The target was a gamma carbonic anhydrase family protein from Actinomycetes.

Target sequence: MLTAEDGEVRTGANVVVMENALIRGRGRHPAVLGDAVLIGPHAHINGATVEDEVFVATGVSMFPGAVAGTGSELRINSVLHVNSRLLPGVVVPIGWVAVGDPAELYSPDRHAEIWEIQRALDFEGTVYGVPADTPMRTIMARQADYYAAHLYDRRHAGR

Starting antibody Fv, numbered sequentially along its heavy (H:) and light (L:) chains: VH: QVQLQQSGAELMNPGASVKISCKSTGYPIKYNMMEWVKQRPGHGLEWMGEIIPGTGEINHNEKFKGKAIFTADASSNTAYMELSSLTSEDSAVYYCARPRGGRLAGLNYWGQGTLVTVSA VL: DVLMTQTPLSLPVSLGDQASISCRSSQTLLDFYGMNDLEWYLQKPGQSPKLLIYKASFRYSGVPDRVSGSGSGTDFTLKISRVEAEDLGVYYCFQTFQYPYTFGGGTKLEIK

This is the structural model for those sequences.
């Protein structure tokens, strides 16, 4: 499924997208797929760039601002984190997290190391549109106001 | 530009061990696999195994498990293969090779080969 | 292990001929993603192997259009539409579908 939310989705030639993959733009981060790309089942490409000849396996998540370099591979259930860049030809192991620019590869049990790098990559600004270190209470208040407005619209549409 | 430079030819006695190096220039080795391939005189190519230096993951052809040990040093950008308990069956040219990328590419880069000769 | 059988073992040709080399695997090389995990290599005398074709049918950069790969599943073919001197050597198919990865036995393309 190809969708956009404030952003575009663009693709090159010879792109294969398999079952239940979701490709979407996210704000200032369009989803961009190059030539000869395979997007595996259940993959989520969220405002990220997939360069030429990249293989994105089953269940892979790519976060906004991420770039998978030419010829790289993200194996089953791996992650390319926010604003992180895989160098060309890099292979991310099954279930591992690639984070940073250029990305380093971490097993998922190394959460503290991943978190330190992720935090420096402006996750809050990229995902929520807020300054770094914005309290969760403030982020959730903005989200709650957004959903309250949508709830009102749906109630009237159903009549 | 990626290049793989292997160590020079080795003349070895039976029962000895030898360590072959494969130095990569133009691309860090830690983020992709390095393959090792054997070619005996008058025979075809035989896949020995691979290492991913960044994770330490090793996949052997079972035939060579116990014969070949794969290691790597990411800081010197060099992969190694050590052959132990050498016999005349180990006399061959050994290649290191690596892909340009993951599954959507073949072995684009090959070392020049290292001839190992085990005296009879 | 996946057995890779190449035929013929030796293929004598005249320059300008069409050449066709067969590679058959003992099981399918078509993976879950619809890709055939088969590669073709050329090894000239005294040189390392060189990649020609990956995923059964995609030419590597710099490989001339006269060289093509085809096939799916268990039967694969490499074709050279007009043989030139630079095409001479030993051709190998190679599967990366499952461990251990295996090469075919090779096909020597040589002048009659």
């Amino acid at each position: 499924m190809l969708t956009a939310e404030d952003g575009e989705v663009r693709t090159g030639a010879n792109v294969v997208v398999m079952e239940n993959a979701l490709i979407r733009g996210r704000g200032r981060h369009p989803a961009v797929l190059g030539d000869a790309v395979l997007i595996g089942p259940h993959a989520h490409i969220n405002g990220a760039t997939v360069e030429d000849e990249v293989f994105v396996a089953t269940g892979v998540s790519m976060f906004p601002g991420a770039v998978a370099g030419t010829g790289s591979e993200l194996r089953i259930n791996s992650v390319l984190h926010v604003n992180s860049r895989l160098l060309p030809g890099v292979v991310v192991p099954i279930g591992w997290v690639a984070v940073g620019d250029p990305a380093e590869l971490y097993s998922p049990d190394r959460h503290a190391e991943i978190w330190e790098i992720q935090r420096a990559l402006d996750f809050e600004g990229t995902v929520y549109g807020v300054p770094a270190d914005t309290p969760m209470r403030t982020i959730m208040a903005r989200q709650a106001d957004y959903y309250a407005a949508h709830l009102y619209d749906r109630r009237h549409a159903g009549r | 530009q990626v290049q793989l430079q292997q160590s020079g030819a080795e003349l070895m006695n039976p029962g000895a061990s030898v360590k072959i190096s494969c130095k990569s220039t133009g691309y860090p080795i830690k983020y992709n696999m390095m393959e090792w391939v054997k070619q005996r005189p008058g025979h075809g190519l035989e896949w020995m195994g691979e290492i991913i230096p960044g994770t330490g993951e090793i996949n052997h052809n079972e035939k060579f498990k116990g014969k070949a040990i794969f290691t790597a040093d990411a800081s010197s950008n060099t992969a190694y293969m050590e052959l132990s308990s050498l016999t005349s069956e180990d006399s061959a040219v050994y290649y290191c090779a690596r892909p340009r990328g993951g599954r959507l590419a073949g072995l684009n880069y090959w070392g020049q080969g290292t001839l190992v000769t085990v005296s009879a | 292990d996946v057995l890779m059988t190449q035929t013929p073992l030796s293929l004598p040709v005249s320059l300008g001929d069409q050449a066709s080399i067969s590679c058959r695997s003992s099981q399918t090389l078509l993976d879950f993603y619809g890709m055939n995990d088969l590669e073709w290599y050329l090894q000239k005398p005294g040189q390392s192997p060189k990649l020609l074709i990956y995923k059964a049918s995609f030419r590597y950069s710099g490989v001339p259009d006269r060289v093509s790969g085809s096939g799916s599943g268990t039967d694969f073919t490499l074709k050279i539409s007009r043989v030139e001197a630079e095409d001479l050597g030993v051709y190998y198919c190679f599967q990366t579908f499952q461990y251990p990865y295996t090469f075919g036995g090779g096909t020597k393309l040589e002048i009659k």

All structures were computed, and each substitution's effect was inferred from the modelled interface rather than measured.

## Design 1

H:tyrosine 31 to lysine, H:glycine 101 to arginine, H:arginine 103 to leucine and L:tyrosine 33 to histidine together reduced predicted binding relative to the starting design, the first incumbent. H:Tyr31 had lain against target Val90 and Leu105 and hydrogen-bonded to Glu104. L:Tyr33 had covered target Met18, Leu38, Pro41 and Phe55 and hydrogen-bonded to Thr58. Losing these rings may have mattered, but the variant could not be placed reliably, and no substitution was isolated.

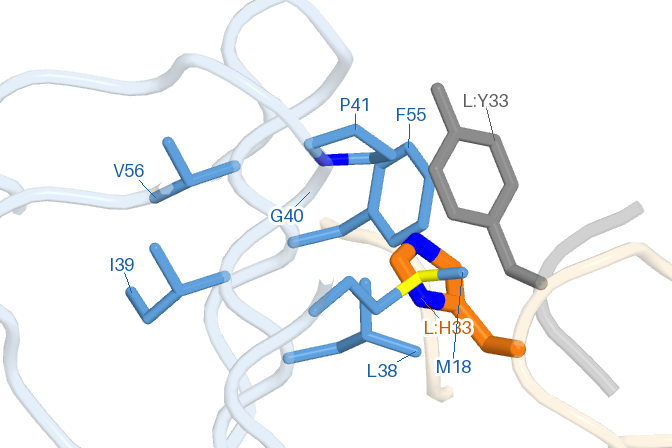
L:Tyr33 to histidine, overlaid on the earlier pose near target Met18, Leu38, Pro41 and Phe55, with the old side chain gray, the new orange and the target blue. Only one of the repeated predictions is pictured each time, with dashes for its possible hydrogen bonds; the description keeps to bonds found in a majority of the models.

## Design 2

Predicted affinity was lower with L:tyrosine 54 to aspartate. This framework tyrosine had only grazed target Glu53. A carboxylate there might repel the glutamate, although the new binding geometry was too uncertain to confirm this.

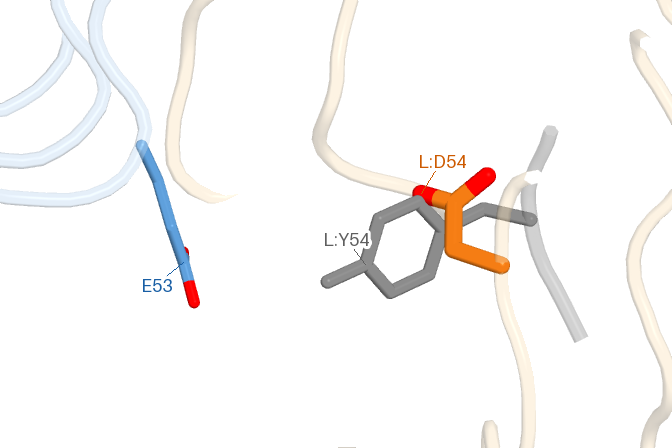
L:Tyr54 to aspartate beside target Glu53.

## Design 3

H:asparagine 32 to isoleucine greatly improved predicted binding, and this design became the incumbent. In CDR-H1, the asparagine had hydrogen-bonded to the backbone of target Gly89, whereas isoleucine rested against Gly89 and Val90. Elsewhere, H:Tyr31 gained a hydrogen bond to the target's Leu105 backbone, H:Ile52 met Val91, and H:Glu57 formed a salt bridge with Arg75. The benefit may have come from this wider settling as much as from the nonpolar side chain itself.

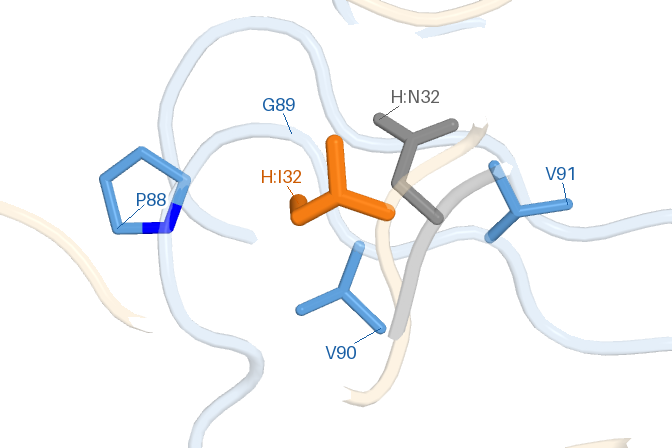
H:Asn32 to isoleucine beside target Gly89 and Val90.

## Design 4

Combining H:tyrosine 31 to asparagine, H:isoleucine 32 to leucine, H:glycine 101 to alanine and H:arginine 103 to glutamate gave much lower predicted affinity. No dependable complex emerged. The substitutions removed the ring beside target Val90 and Leu105 and put an acid where H:Arg103's backbone had bonded to target Glu73. Either could have contributed.

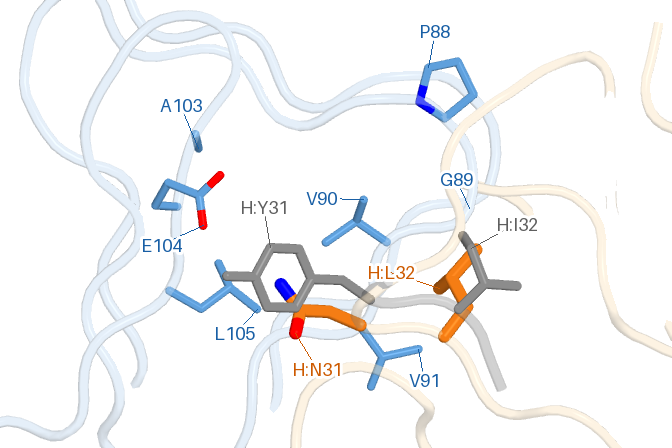
H:Tyr31 to asparagine and H:Ile32 to leucine, overlaid on the earlier pose near target Gly89, Val90, Glu104 and Leu105.

## Design 5

With H:isoleucine 32 to leucine, H:threonine 55 to proline, H:glutamate 57 to glutamine and L:tyrosine 33 to aspartate, predicted binding was reduced. H:Leu32 kept target Gly89 but lost Val90. H:Pro55 preserved contact with target Pro93 and Trp96, while H:Gln57 traded the Arg75 salt bridge for contact with Pro93.

The largest contact loss was in CDR-L1, where L:Asp33 reached only target Leu38 and made no hydrogen bonds to Thr58. A short, charged side chain covers a greasy surface poorly, making this a plausible but unisolated cause.

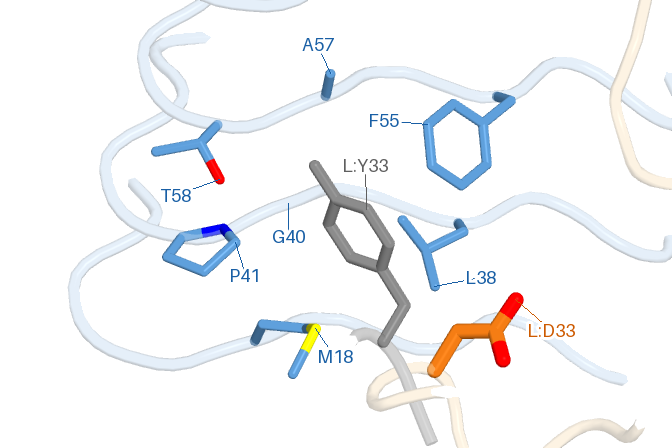
L:Tyr33 to aspartate among target Met18, Leu38, Pro41, Phe55 and Thr58.

## Design 6

Predicted affinity fell sharply with H:tyrosine 27 to tryptophan, H:proline 28 to leucine, H:glycine 101 to glutamine and L:tyrosine 33 to methionine. H:Tyr27 had leaned on target Leu87 and Pro88, with H:Pro28 at the edge of Leu87. Methionine, though hydrophobic, lacks the hydroxyl L:Tyr33 offered target Thr58. The variant's placement was unresolved, so its contacts could not explain the fall.

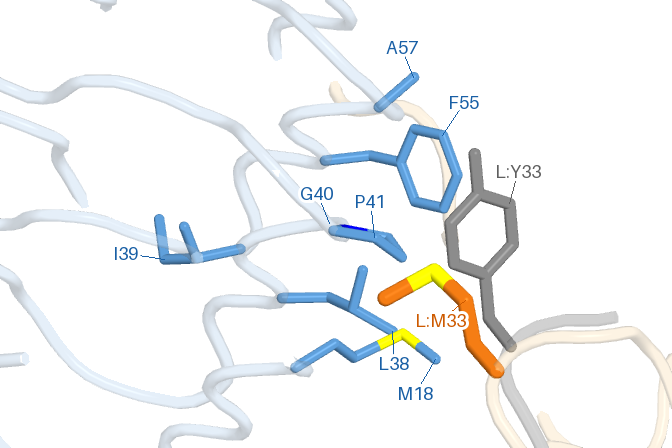
L:Tyr33 to methionine, overlaid on the earlier pose near target Met18, Leu38, Pro41 and Phe55.

## Design 7

H:arginine 103 to phenylalanine left predicted binding essentially unchanged, and the incumbent stayed. Both CDR-H3 residues lay against target Phe55 and hydrogen-bonded to Glu73 through their backbone, and phenylalanine also pressed against Glu73. The positive charge therefore appeared dispensable.

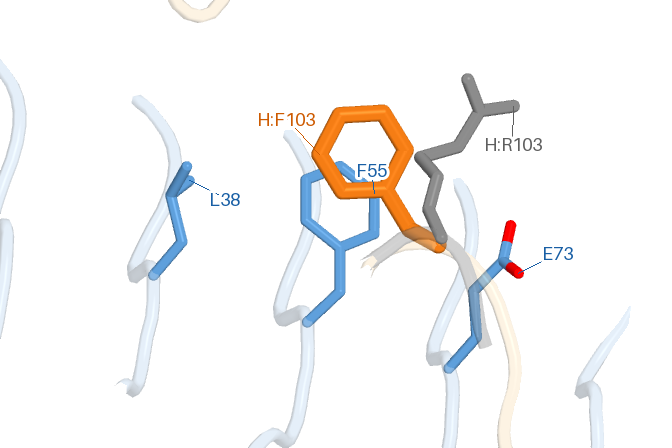
H:Arg103 to phenylalanine near target Leu38, Phe55 and Glu73.

## Design 8

H:tyrosine 31 to phenylalanine, H:glycine 102 to aspartate, H:alanine 105 to valine and L:tyrosine 33 to tryptophan greatly reduced predicted binding. Both tyrosine positions stayed aromatic but lost their hydroxyls. H:Gly102 had made a main-chain hydrogen bond with target Gly71, an approach that a side chain might obstruct, while H:Ala105 had no consistent partner. Without a trustworthy model of the complex, the cause remained open.

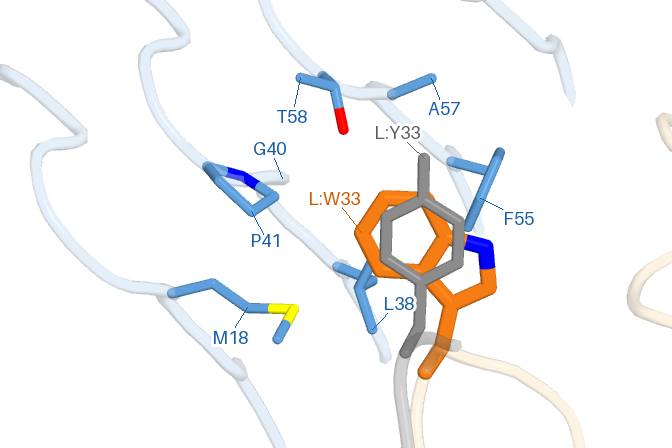
L:Tyr33 to tryptophan near target Met18, Pro41, Phe55 and Thr58.

## Design 9

Predicted affinity was about the same after H:glutamate 57 to glutamine, which was not kept. The CDR-H2 salt bridge with target Arg75 gave way to glancing contact with Arg75 and Pro93. H:Ile32 also lost target Val90 and L:Tyr54 lost a hydrogen bond to Glu53, while L:Met35 gained Leu38. The salt bridge apparently added little, perhaps because pairing charges barely repays their loss of water.

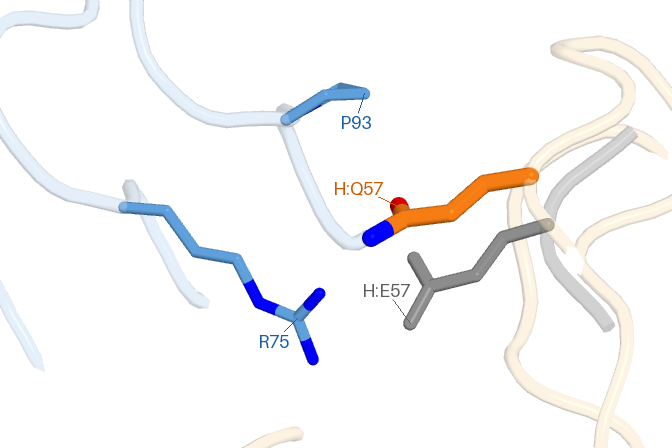
H:Glu57 to glutamine near target Arg75 and Pro93.

## Design 10

On its own, H:tyrosine 31 to asparagine greatly reduced predicted binding. Asparagine retained the main-chain bond to target Val91 and still touched Val90 and Leu105, but lost contact with Glu104 and the hydrogen bonds to Glu104 and the Leu105 backbone. Tyrosine's reach, with a hydroxyl at the end of a rigid ring, probably mattered here. This substitution could also account for much of the loss in design 4.

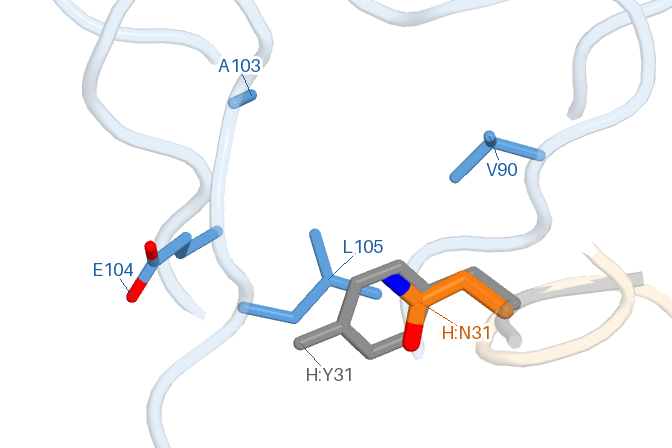
H:Tyr31 to asparagine near target Val90, Glu104 and Leu105.

## Design 11

H:isoleucine 32 to asparagine, H:methionine 33 to lysine, H:threonine 55 to valine and H:arginine 103 to phenylalanine improved predicted binding, and all were carried into the new incumbent. H:Met33 had only brushed target Arg75. Lysine formed a salt bridge with Glu73 and lay along Val91, despite Arg75's nearby like charge. H:Val55 kept threonine's contacts with target Pro93 and Trp96, offering them a wholly nonpolar surface. H:Phe103 kept target Phe55, added Leu38, and switched its backbone bond from Glu73 to Glu53.

The restored H:Asn32 touched target Gly89 but not Val90, so isoleucine was not essential in this setting. Phenylalanine alone had been neutral in design 7, and the gain could be assigned only to the combination.

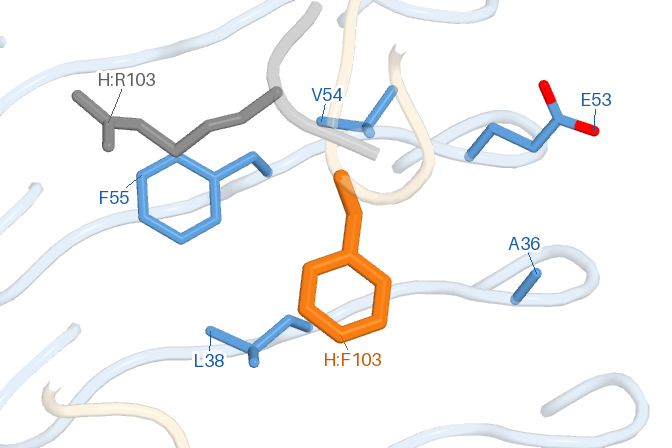
H:Arg103 to phenylalanine, with the old binder overlaid on the new pose near target Leu38, Glu53 and Phe55.

## Design 12

Predicted affinity was higher with H:leucine 104 to valine and L:methionine 35 to phenylalanine, and this design took over as incumbent. H:Leu104 had only skimmed target Ala36, whereas the shorter valine sat against Glu53. L:Met35 had lacked a steady partner, but phenylalanine reached target Leu38. H:Phe103 also shifted from target Phe55 to Glu53, and H:Asn32 gained a hydrogen bond to the Pro88 backbone. Closer packing around Leu38 and Glu53 was a likely explanation, though neither substitution was tested alone.

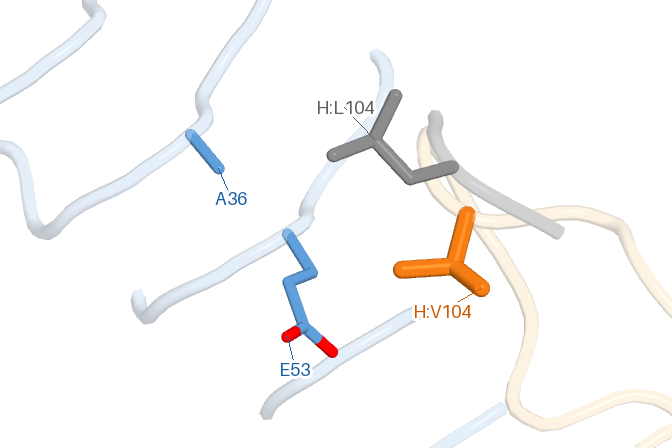
H:Leu104 to valine near target Ala36 and Glu53.

## Design 13

H:tyrosine 31 to leucine with H:isoleucine 52 to glutamate made predicted affinity much lower. H:Leu31 kept target Val90 and the Val91 main-chain bond but lost Glu104 and Leu105. H:Glu52 exchanged nonpolar contact with target Val91 for a salt bridge with Arg75. Nearby, H:Lys30 lost its salt bridge with target Glu104. Although the substitutions were not separated, the result echoed design 10: a shorter residue at H:31 left Glu104 out of reach.

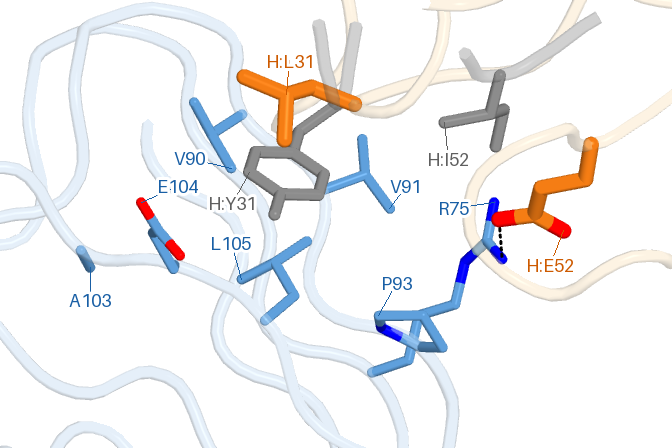
H:Tyr31 to leucine and H:Ile52 to glutamate near target Arg75, Val91, Glu104 and Leu105.

## Design 14

Predicted binding was greatly reduced by H:lysine 33 to methionine, H:glycine 102 to glutamine, L:phenylalanine 32 to tyrosine and L:phenylalanine 35 to leucine. The original residues had contacted target Val91, Gly71, Pro41 and Leu38, respectively. As in design 8, crowding at H:102 was possible, but the modelled arrangement was too doubtful to identify a cause.

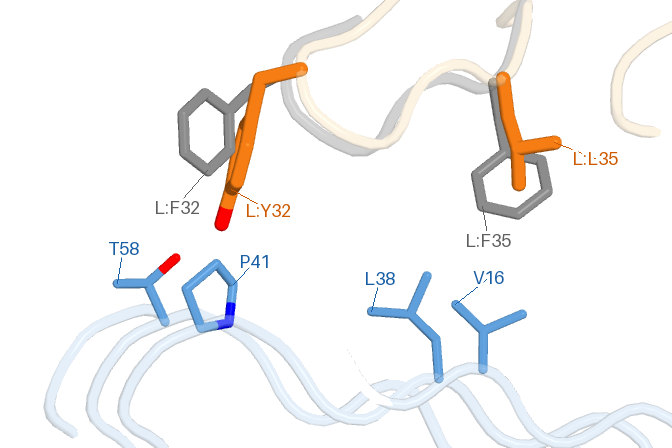
L:Phe32 to tyrosine and L:Phe35 to leucine, overlaid on the earlier pose near target Leu38 and Pro41.

## What the target wants

Design 12 was the best overall, with a confidently modelled interface and much higher predicted affinity than the start.

Final sequence: VH: QVQLQQSGAELMNPGASVKISCKSTGYPIKYNKMEWVKQRPGHGLEWMGEIIPGVGEINHNEKFKGKAIFTADASSNTAYMELSSLTSEDSAVYYCARPRGGFVAGLNYWGQGTLVTVSA VL: DVLMTQTPLSLPVSLGDQASISCRSSQTLLDFYGFNDLEWYLQKPGQSPKLLIYKASFRYSGVPDRVSGSGSGTDFTLKISRVEAEDLGVYYCFQTFQYPYTFGGGTKLEIK

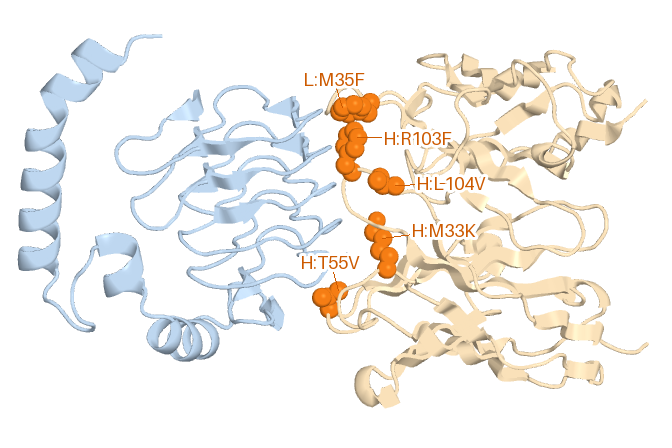
The final complex, with the target pale blue, the binder pale orange and side chains differing from the start as orange spheres.

The predictions favored tyrosine at H:31, spanning target Val90, Glu104 and Leu105 with both packing and hydrogen bonds. L:Tyr33 appeared to play a similar part across target Met18, Leu38, Pro41, Phe55, Ala57 and Thr58, although it was never substituted alone.

Around these, the favored design placed nonpolar H:Ile52 at target Val91, H:Val55 at Pro93 and Trp96, and H:Phe103, H:Val104 and L:Phe35 around Leu38 and Glu53. H:Lys33 lay along target Val91, though its Glu73 salt bridge did not persist. H:Lys30 and H:Arg100 paired with target Glu104 and Glu53. Depending on its neighbours, H:32 accommodated isoleucine or asparagine, and the charges of H:Glu57 and H:Arg103 seemed optional.

The predictions argued against shortening H:Tyr31 or placing aspartate at L:54. More tentatively, since the evidence came from combined substitutions, they favored leaving L:Tyr33, H:Gly101 and H:Gly102 intact.